A binder for this site must cover exposed hydrophobic side chains on β-strands while accommodating the polar backbone and charged loops around them. The target is a Zn-ribbon domain-containing OB-fold protein from an Actinomycetes bacterium.

Target sequence: MDPAAREFYRRLAEDGSLATTRCETCRRTSFPPRVRCPGCGAPQEWVELPRRGRLHAFTTQETAARFRAPAVLALTELGEAVLPGIVNAPYESLAIGQEVHVELRREPETGLTLLGFEPA

Starting minibinder: QSAAELFQEFFKNNTPEELFELQHMLFGMDEPVDEMSEEELRERYTPEQIEALKRLSAILKAANQ

Predicted complex (target, then binder):
Amino acid sequence: MDPAAREFYRRLAEDGSLATTRCETCRRTSFPPRVRCPGCGAPQEWVELPRRGRLHAFTTQETAARFRAPAVLALTELGEAVLPGIVNAPYESLAIGQEVHVELRREPETGLTLLGFEPA
Amino acid sequence: QSAAELFQEFFKNNTPEELFELQHMLFGMDEPVDEMSEEELRERYTPEQIEALKRLSAILKAANQ
């Protein structure tokens, strides 16, 4: 596994930290996190993402029982990054630009910490 | 084409459960998928996985530019 990916999941699981990488030179934030800046190749630093953001896109498809229902697949804007995740709300209640906040969850079967979102 | 349009189109061919698996695969790659050769990709992934990884990569690229 890529070192940046390992660190992302480690921070999420162990520290409750939602972080990604930002270029030390051009200052652009990357998602997914990478060791080197995708634009200029320079080293990157870890930066915390805000826990409140806005719904950027969502699908009409609600997901299955692995996730707490109701669950809708979405892209959410958190500061300068847009991340995929699960929004726990009925599809019919959601709107583009709606405020959401991060709710980290541990999946019991795998021990993984999942990136969830709740309406504000 | 916007990230939102690419995201909606992704689910015409992929299930919600696949998103989690594809994200884990994408994050775990040693190189960005668009920097790997087709030969290298085919050694590690099925054709269906390659297409899905490229679509997810495109979504994230469009959303984060």

All structures and binding outcomes here are computed, not measured. Each step mutates the parent, the best design so far, and is compared with it. Mutated residues belong to the binder, and the residues they contact belong to the target.

## Step 1

Q: His24, in binder helix 2, grazes target Tyr9. What does H24W do?

A: Predicted affinity is essentially unchanged, and the parent stays. The binder shifts and Trp24 only brushes Arg66, so the larger ring apparently finds little to grip.

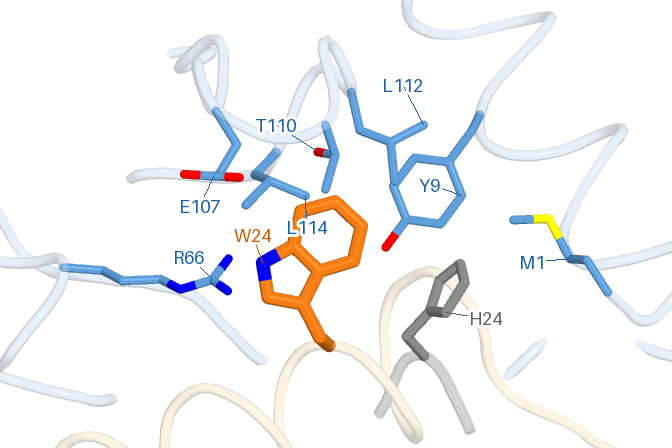
H24W near target Tyr9 and Arg66, with the old side chain gray, the new one orange and target residues blue. These views use one predicted model apiece and draw its polar contacts as dashes; only those that persist from model to model count as bonds in the text.

## Step 2

Q: Asn64, in helix 4, contacts Phe31 and Val82 and hydrogen-bonds to the Val82 backbone. How does N64D fare?

A: The modelled interaction gets weaker, with no reliable pose. Aspartate lacks the amide hydrogen-bond donor, which may be what that backbone needs.

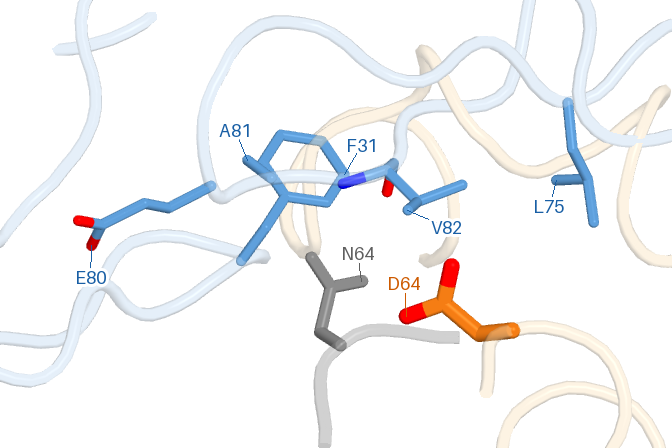
N64D overlaid on the parent's pose, near target Phe31 and Val82.

## Step 3

Q: Pro16, in helix 2, rests against Gln61 and Leu73. What follows from P16R?

A: Predicted affinity decreases sharply, and the binder's placement becomes uncertain. A long, charged side chain probably suits this partly hydrophobic spot poorly.

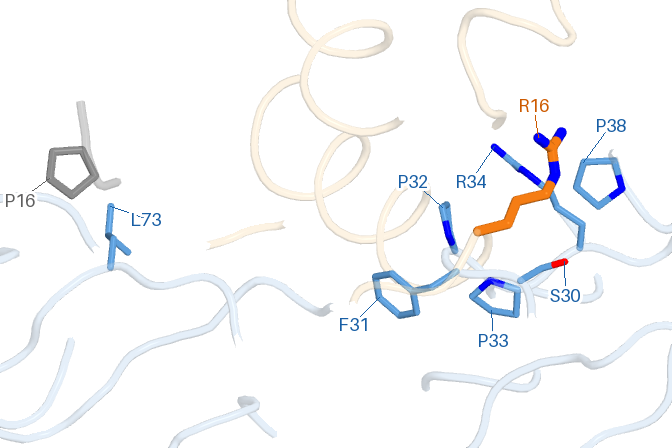
P16R overlaid on the parent's pose, with target Phe31, Arg34 and Leu73.

## Step 4

Q: Ala63, in helix 4, lies against Val82. What about A63D?

A: The modelled interaction gets much weaker, and no dependable pose emerges. Burying a carboxylate against valine is likely costly.

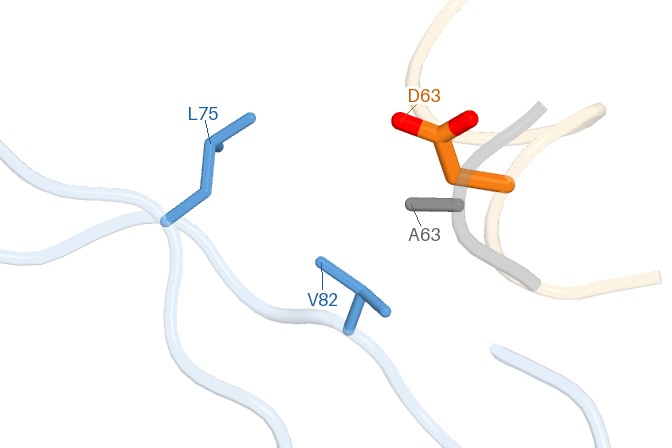
A63D beside target Leu75 and Val82.

## Step 5

Q: Gln23 skims Tyr9 and Pro84, while Ala63 meets Val82. What do Q23G and A63I do together?

A: Predicted affinity decreases greatly, leaving the pose unresolved. Glycine may loosen helix 2, or isoleucine may crowd Val82; their effects cannot be separated.

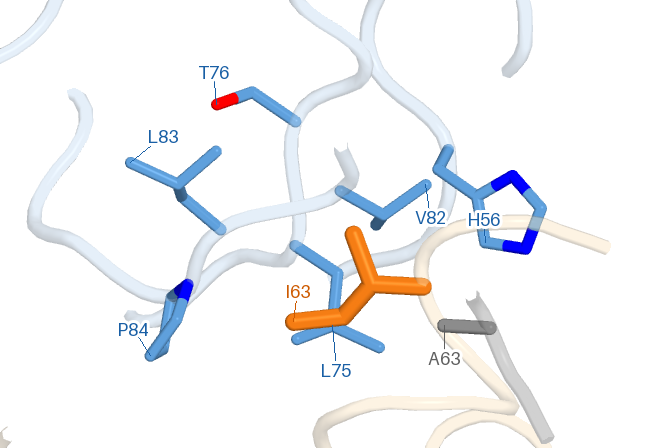
A63I overlaid on the parent's pose, near target Leu75 and Val82.

## Step 6

Q: Binder Ala4 lightly touches His56 and Ala57, and Pro16 contacts Gln61 and Leu73. How do A4S and P16K fare?

A: The modelled interaction weakens, without a trustworthy pose. Lysine may share arginine's difficulty at position 16, though the serine could contribute.

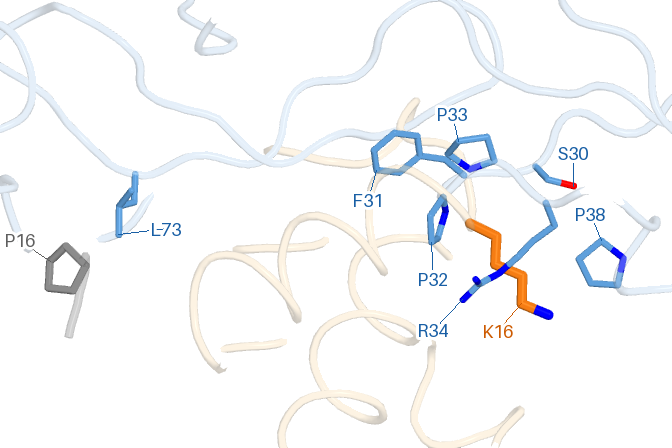
P16K overlaid on the parent's pose, with target Phe31, Arg34 and Leu73.

## Step 7

Q: Pro16 sits against Gln61 and Leu73. What does P16V do?

A: Predicted affinity increases greatly, and this becomes the parent. Val16 nestles against Ala64, Phe67, Ala71 and Leu73, while binder Glu17 hydrogen-bonds to the Ala65 backbone. A compact, branched hydrophobe seems to fill this patch, outweighing a hydrogen bond lost by binder Gln8.

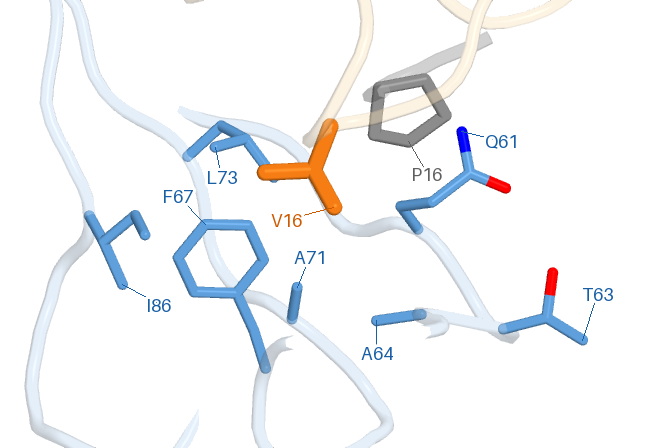
P16V among target Ala64, Phe67, Ala71 and Leu73.

## Step 8

Q: Glu21 forms a salt bridge with Arg66, and Phe27 contacts Ala5, Phe8, Tyr9 and Phe31 through Pro33. What follows from E21Y with F27L?

A: The modelled interaction gets far weaker. Tyr21 finds no steady partner, Leu27 meets Tyr9 and Leu112, and the shifted pose takes Val16 off Leu73. Losing the salt bridge may contribute, but neither mutation is isolated.

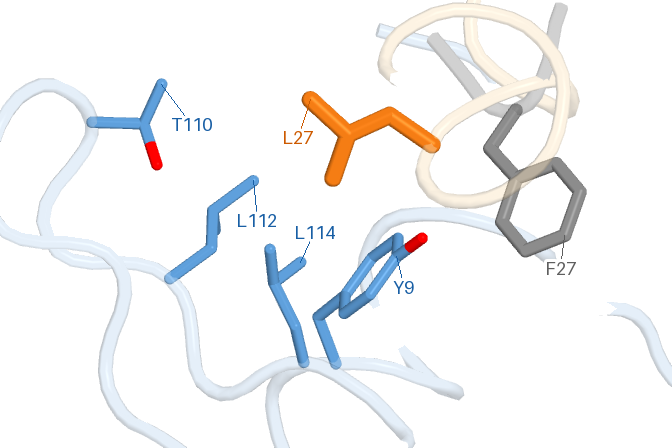
F27L near target Tyr9 and Leu112, with the parent overlaid on the new pose.

## Step 9

Q: Gln23 hydrogen-bonds to Tyr9, and Phe27 lies against the target's first helix and Phe31 through Pro33. What about Q23M with F27P?

A: Predicted affinity increases, and both mutations are kept. Met23 settles against Tyr9, Phe31 and Pro84, while Pro27 makes a backbone hydrogen bond with target Ala4. Binder Met29 also reaches Ala4. Methionine plausibly suits those rings, though the gain belongs to the pair.

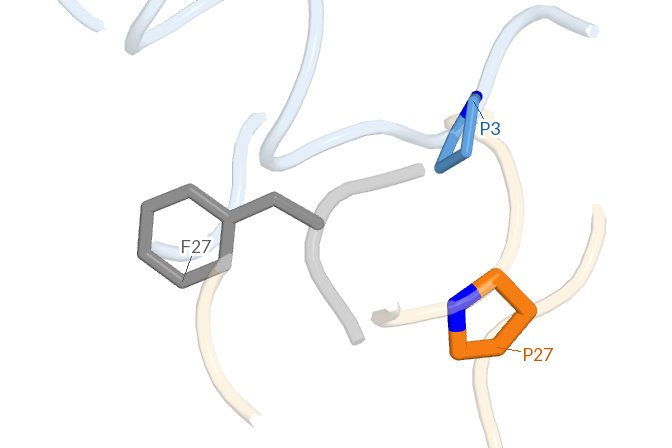
F27P near target Pro3, with the parent overlaid on the new pose.

## Step 10

Q: Asn64 hydrogen-bonds to the Val82 backbone, and Gln65 grazes Arg28. How do N64D and Q65L fare?

A: Predicted affinity decreases steeply, and the pose is uncertain. This fits step 2, although leucine's share is unknown.

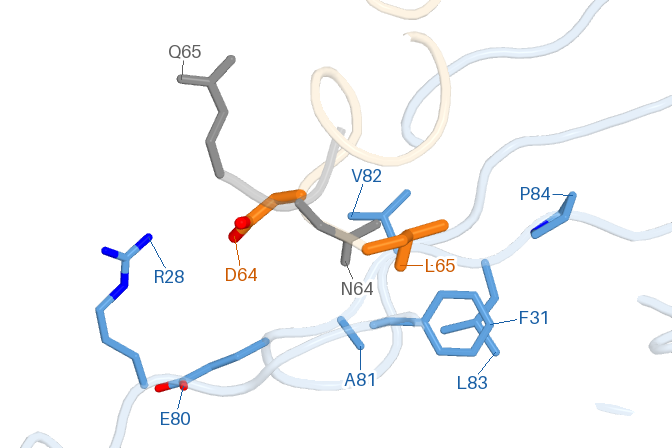
N64D and Q65L overlaid on the parent's pose, near target Arg28 and Val82.

## Step 11

Q: Gly28, in a binder loop, brushes Asp2, Pro3 and Ala4. What does G28S do?

A: The modelled interaction gets weaker. The Ser28 backbone hydrogen-bonds to Asp2, but binder Met29 loses its backbone pairing with Val35 and bonds to Arg34 instead. The trade appears unfavorable.

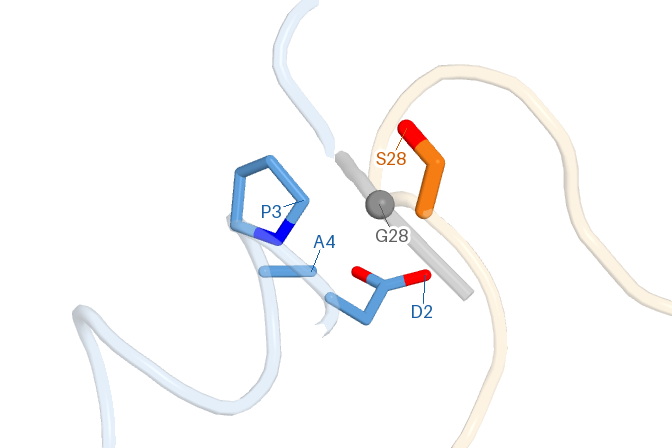
G28S beside target Asp2, Pro3 and Ala4.

## Step 12

Q: Met23 contacts Tyr9, Phe31 and Pro84. What follows from the reversal M23Q?

A: A large decrease in predicted affinity follows. Gln23 retains only Tyr9, and binder Met29 loses its Val35 pairing. This isolates methionine's value in this parent, probably as nonpolar cover for the rings.

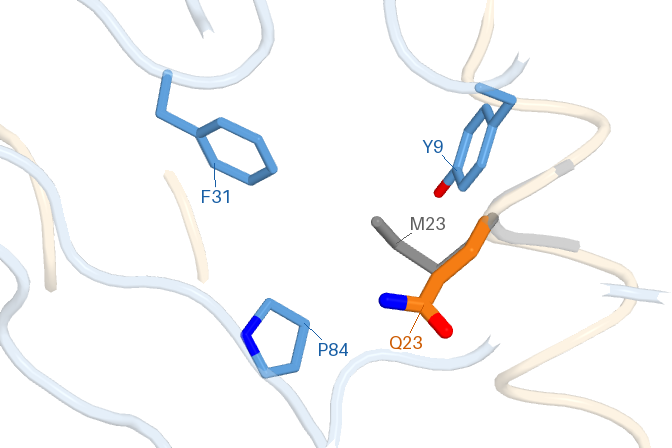
M23Q among target Tyr9, Phe31 and Pro84.

## Step 13

Q: Val16 now contacts Gln61, Phe67 and Leu73. What does the reversal V16P do?

A: The modelled interaction becomes much weaker, with no reliable placement. Valine's fit apparently still matters after the loop has changed.

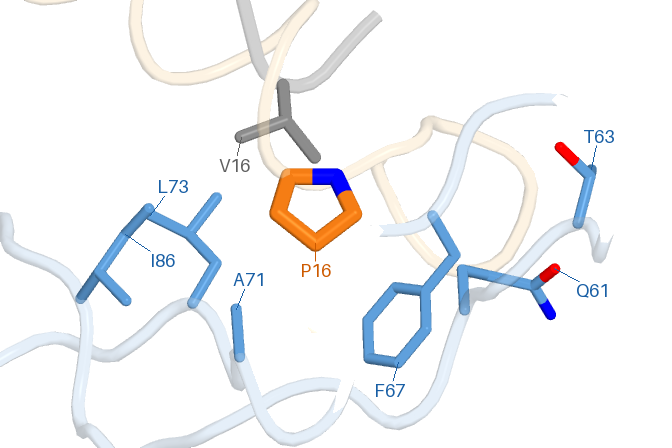
V16P near target Gln61, Phe67 and Leu73.

## Step 14

Q: Gly28 skims Asp2 through Ala4. Met29 contacts Ala4, Pro33 through Val35 and Trp46, pairing with the Val35 backbone, while Glu31 has no steady partner. How do G28S, M29A and E31K fare?

A: The modelled interaction gets stronger, and all three enter the parent. Ser28 hydrogen-bonds with Asp2, Pro33 and Arg34. Ala29 keeps the Val35 pairing and bonds to Asp2, while Lys31 merely grazes Arg34. Since serine alone lowered predicted affinity, context matters: a smaller neighbor may let the loop settle, though no mutation earns individual credit.

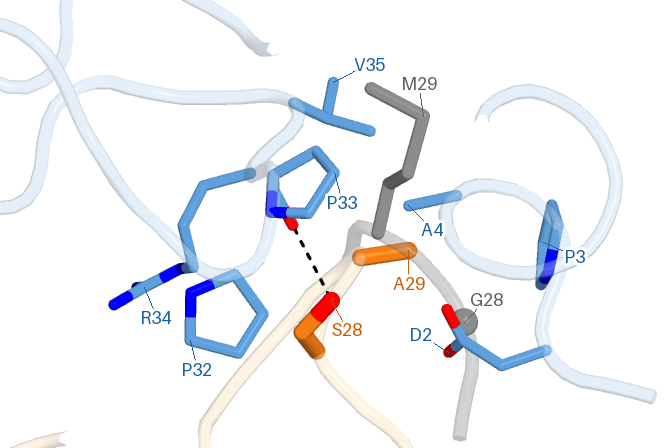
G28S and M29A near target Asp2, Pro33, Arg34 and Val35.

## Step 15

Q: Val16 contacts Gln61, Phe67 and Leu73; Leu26 brushes Asp2, Ala5 and Pro32; Asn64 bonds to Val82. What about V16M, L26Y and N64F?

A: Predicted affinity decreases markedly, and no pose is dependable. Each side chain grows and the Asn64 amide disappears, so crowding or a lost hydrogen bond could be responsible.

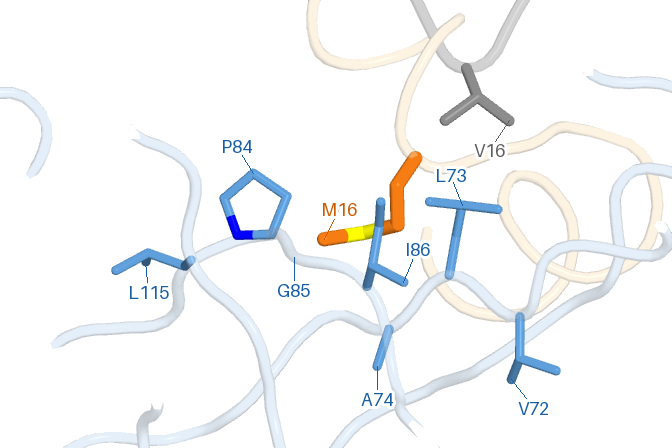
V16M overlaid on the parent's pose, near target Leu73 and Ile86.

## Step 16

Q: Phe7, in helix 1, covers Thr59 and Leu73 through Leu75. Asp30 bonds through its backbone to Arg34, and Asn64 bonds to Val82. What do F7M, D30I and N64D do?

A: The modelled interaction weakens greatly, leaving the placement unclear. N64D was unfavorable alone, so the other mutations cannot be judged individually.

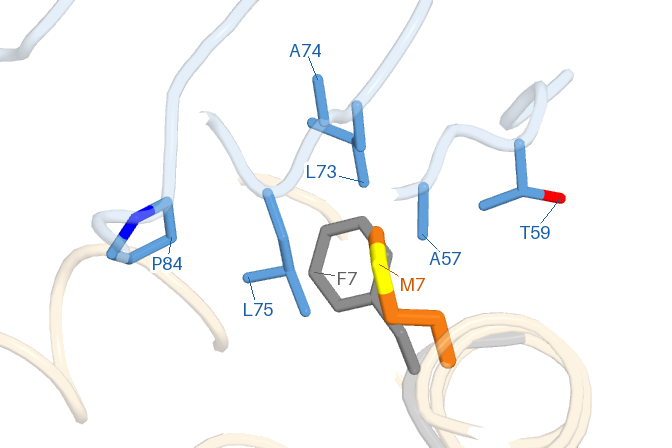
F7M near target Thr59, Leu73 and Leu75.

## Step 17

Q: Phe7 covers Thr59 and Leu73 through Leu75, Glu21 pairs with Arg66, and Pro27 touches Asp2. What follows from F7Y, E21K and P27S?

A: Predicted affinity decreases substantially, and the pose shifts. Tyr7 hydrogen-bonds to the Ala74 backbone and Ser27 meets Ala5 and Tyr9, but Lys21 has no steady partner. Binder Phe20 leaves Leu73, and Met23 leaves Phe31. Charge reversal near Arg66 is one plausible cause.

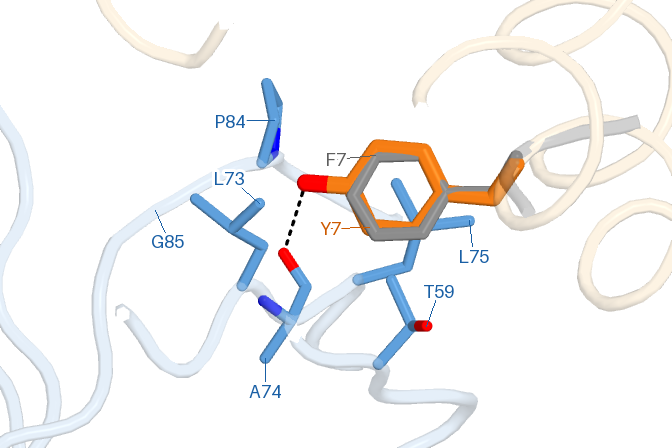
F7Y near target Thr59, Leu73, Ala74 and Leu75.

## What this target wants

The best design comes from step 14 and carries P16V, Q23M, F27P, G28S, M29A and E31K. Its interface is confidently modelled, and its predicted affinity is far above that of the start.

Final sequence: QSAAELFQEFFKNNTVEELFELMHMLPSADKPVDEMSEEELRERYTPEQIEALKRLSAILKAANQ

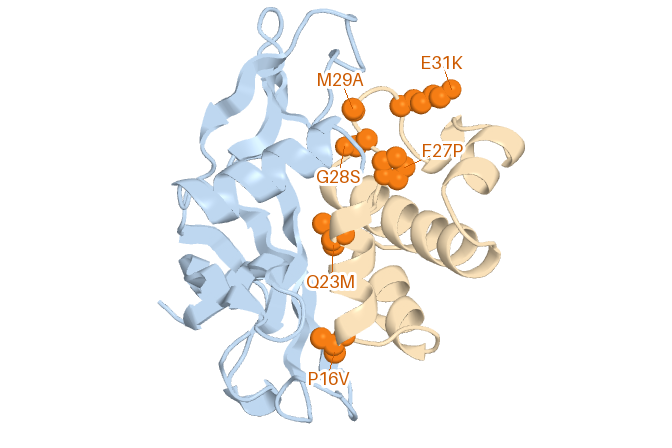
The final complex, with the target pale blue, the binder pale orange and changed side chains as orange spheres.

The predictions favor a compact hydrophobe, valine, at binder position 16 against target Phe67 and Leu73, and a flexible one, methionine, at 23 against Phe31 and Pro84. Binder Phe7, Phe11 and Phe20 surround target Leu73, while Ile59 and Leu60 cover Leu75, Phe31 and Pro32, though none is tested alone.

At the polar edges, the predictions favor the binder's Asn64 amide beside the Val82 backbone and, more tentatively, Glu21 opposite Arg66. Small residues at binder positions 28 and 29, introduced together with Lys31, accompany backbone hydrogen bonds to the target's loops.

The predictions argue against proline or a long positive side chain at binder position 16, glutamine at 23, aspartate at 63 or 64, and serine at 28 on its own.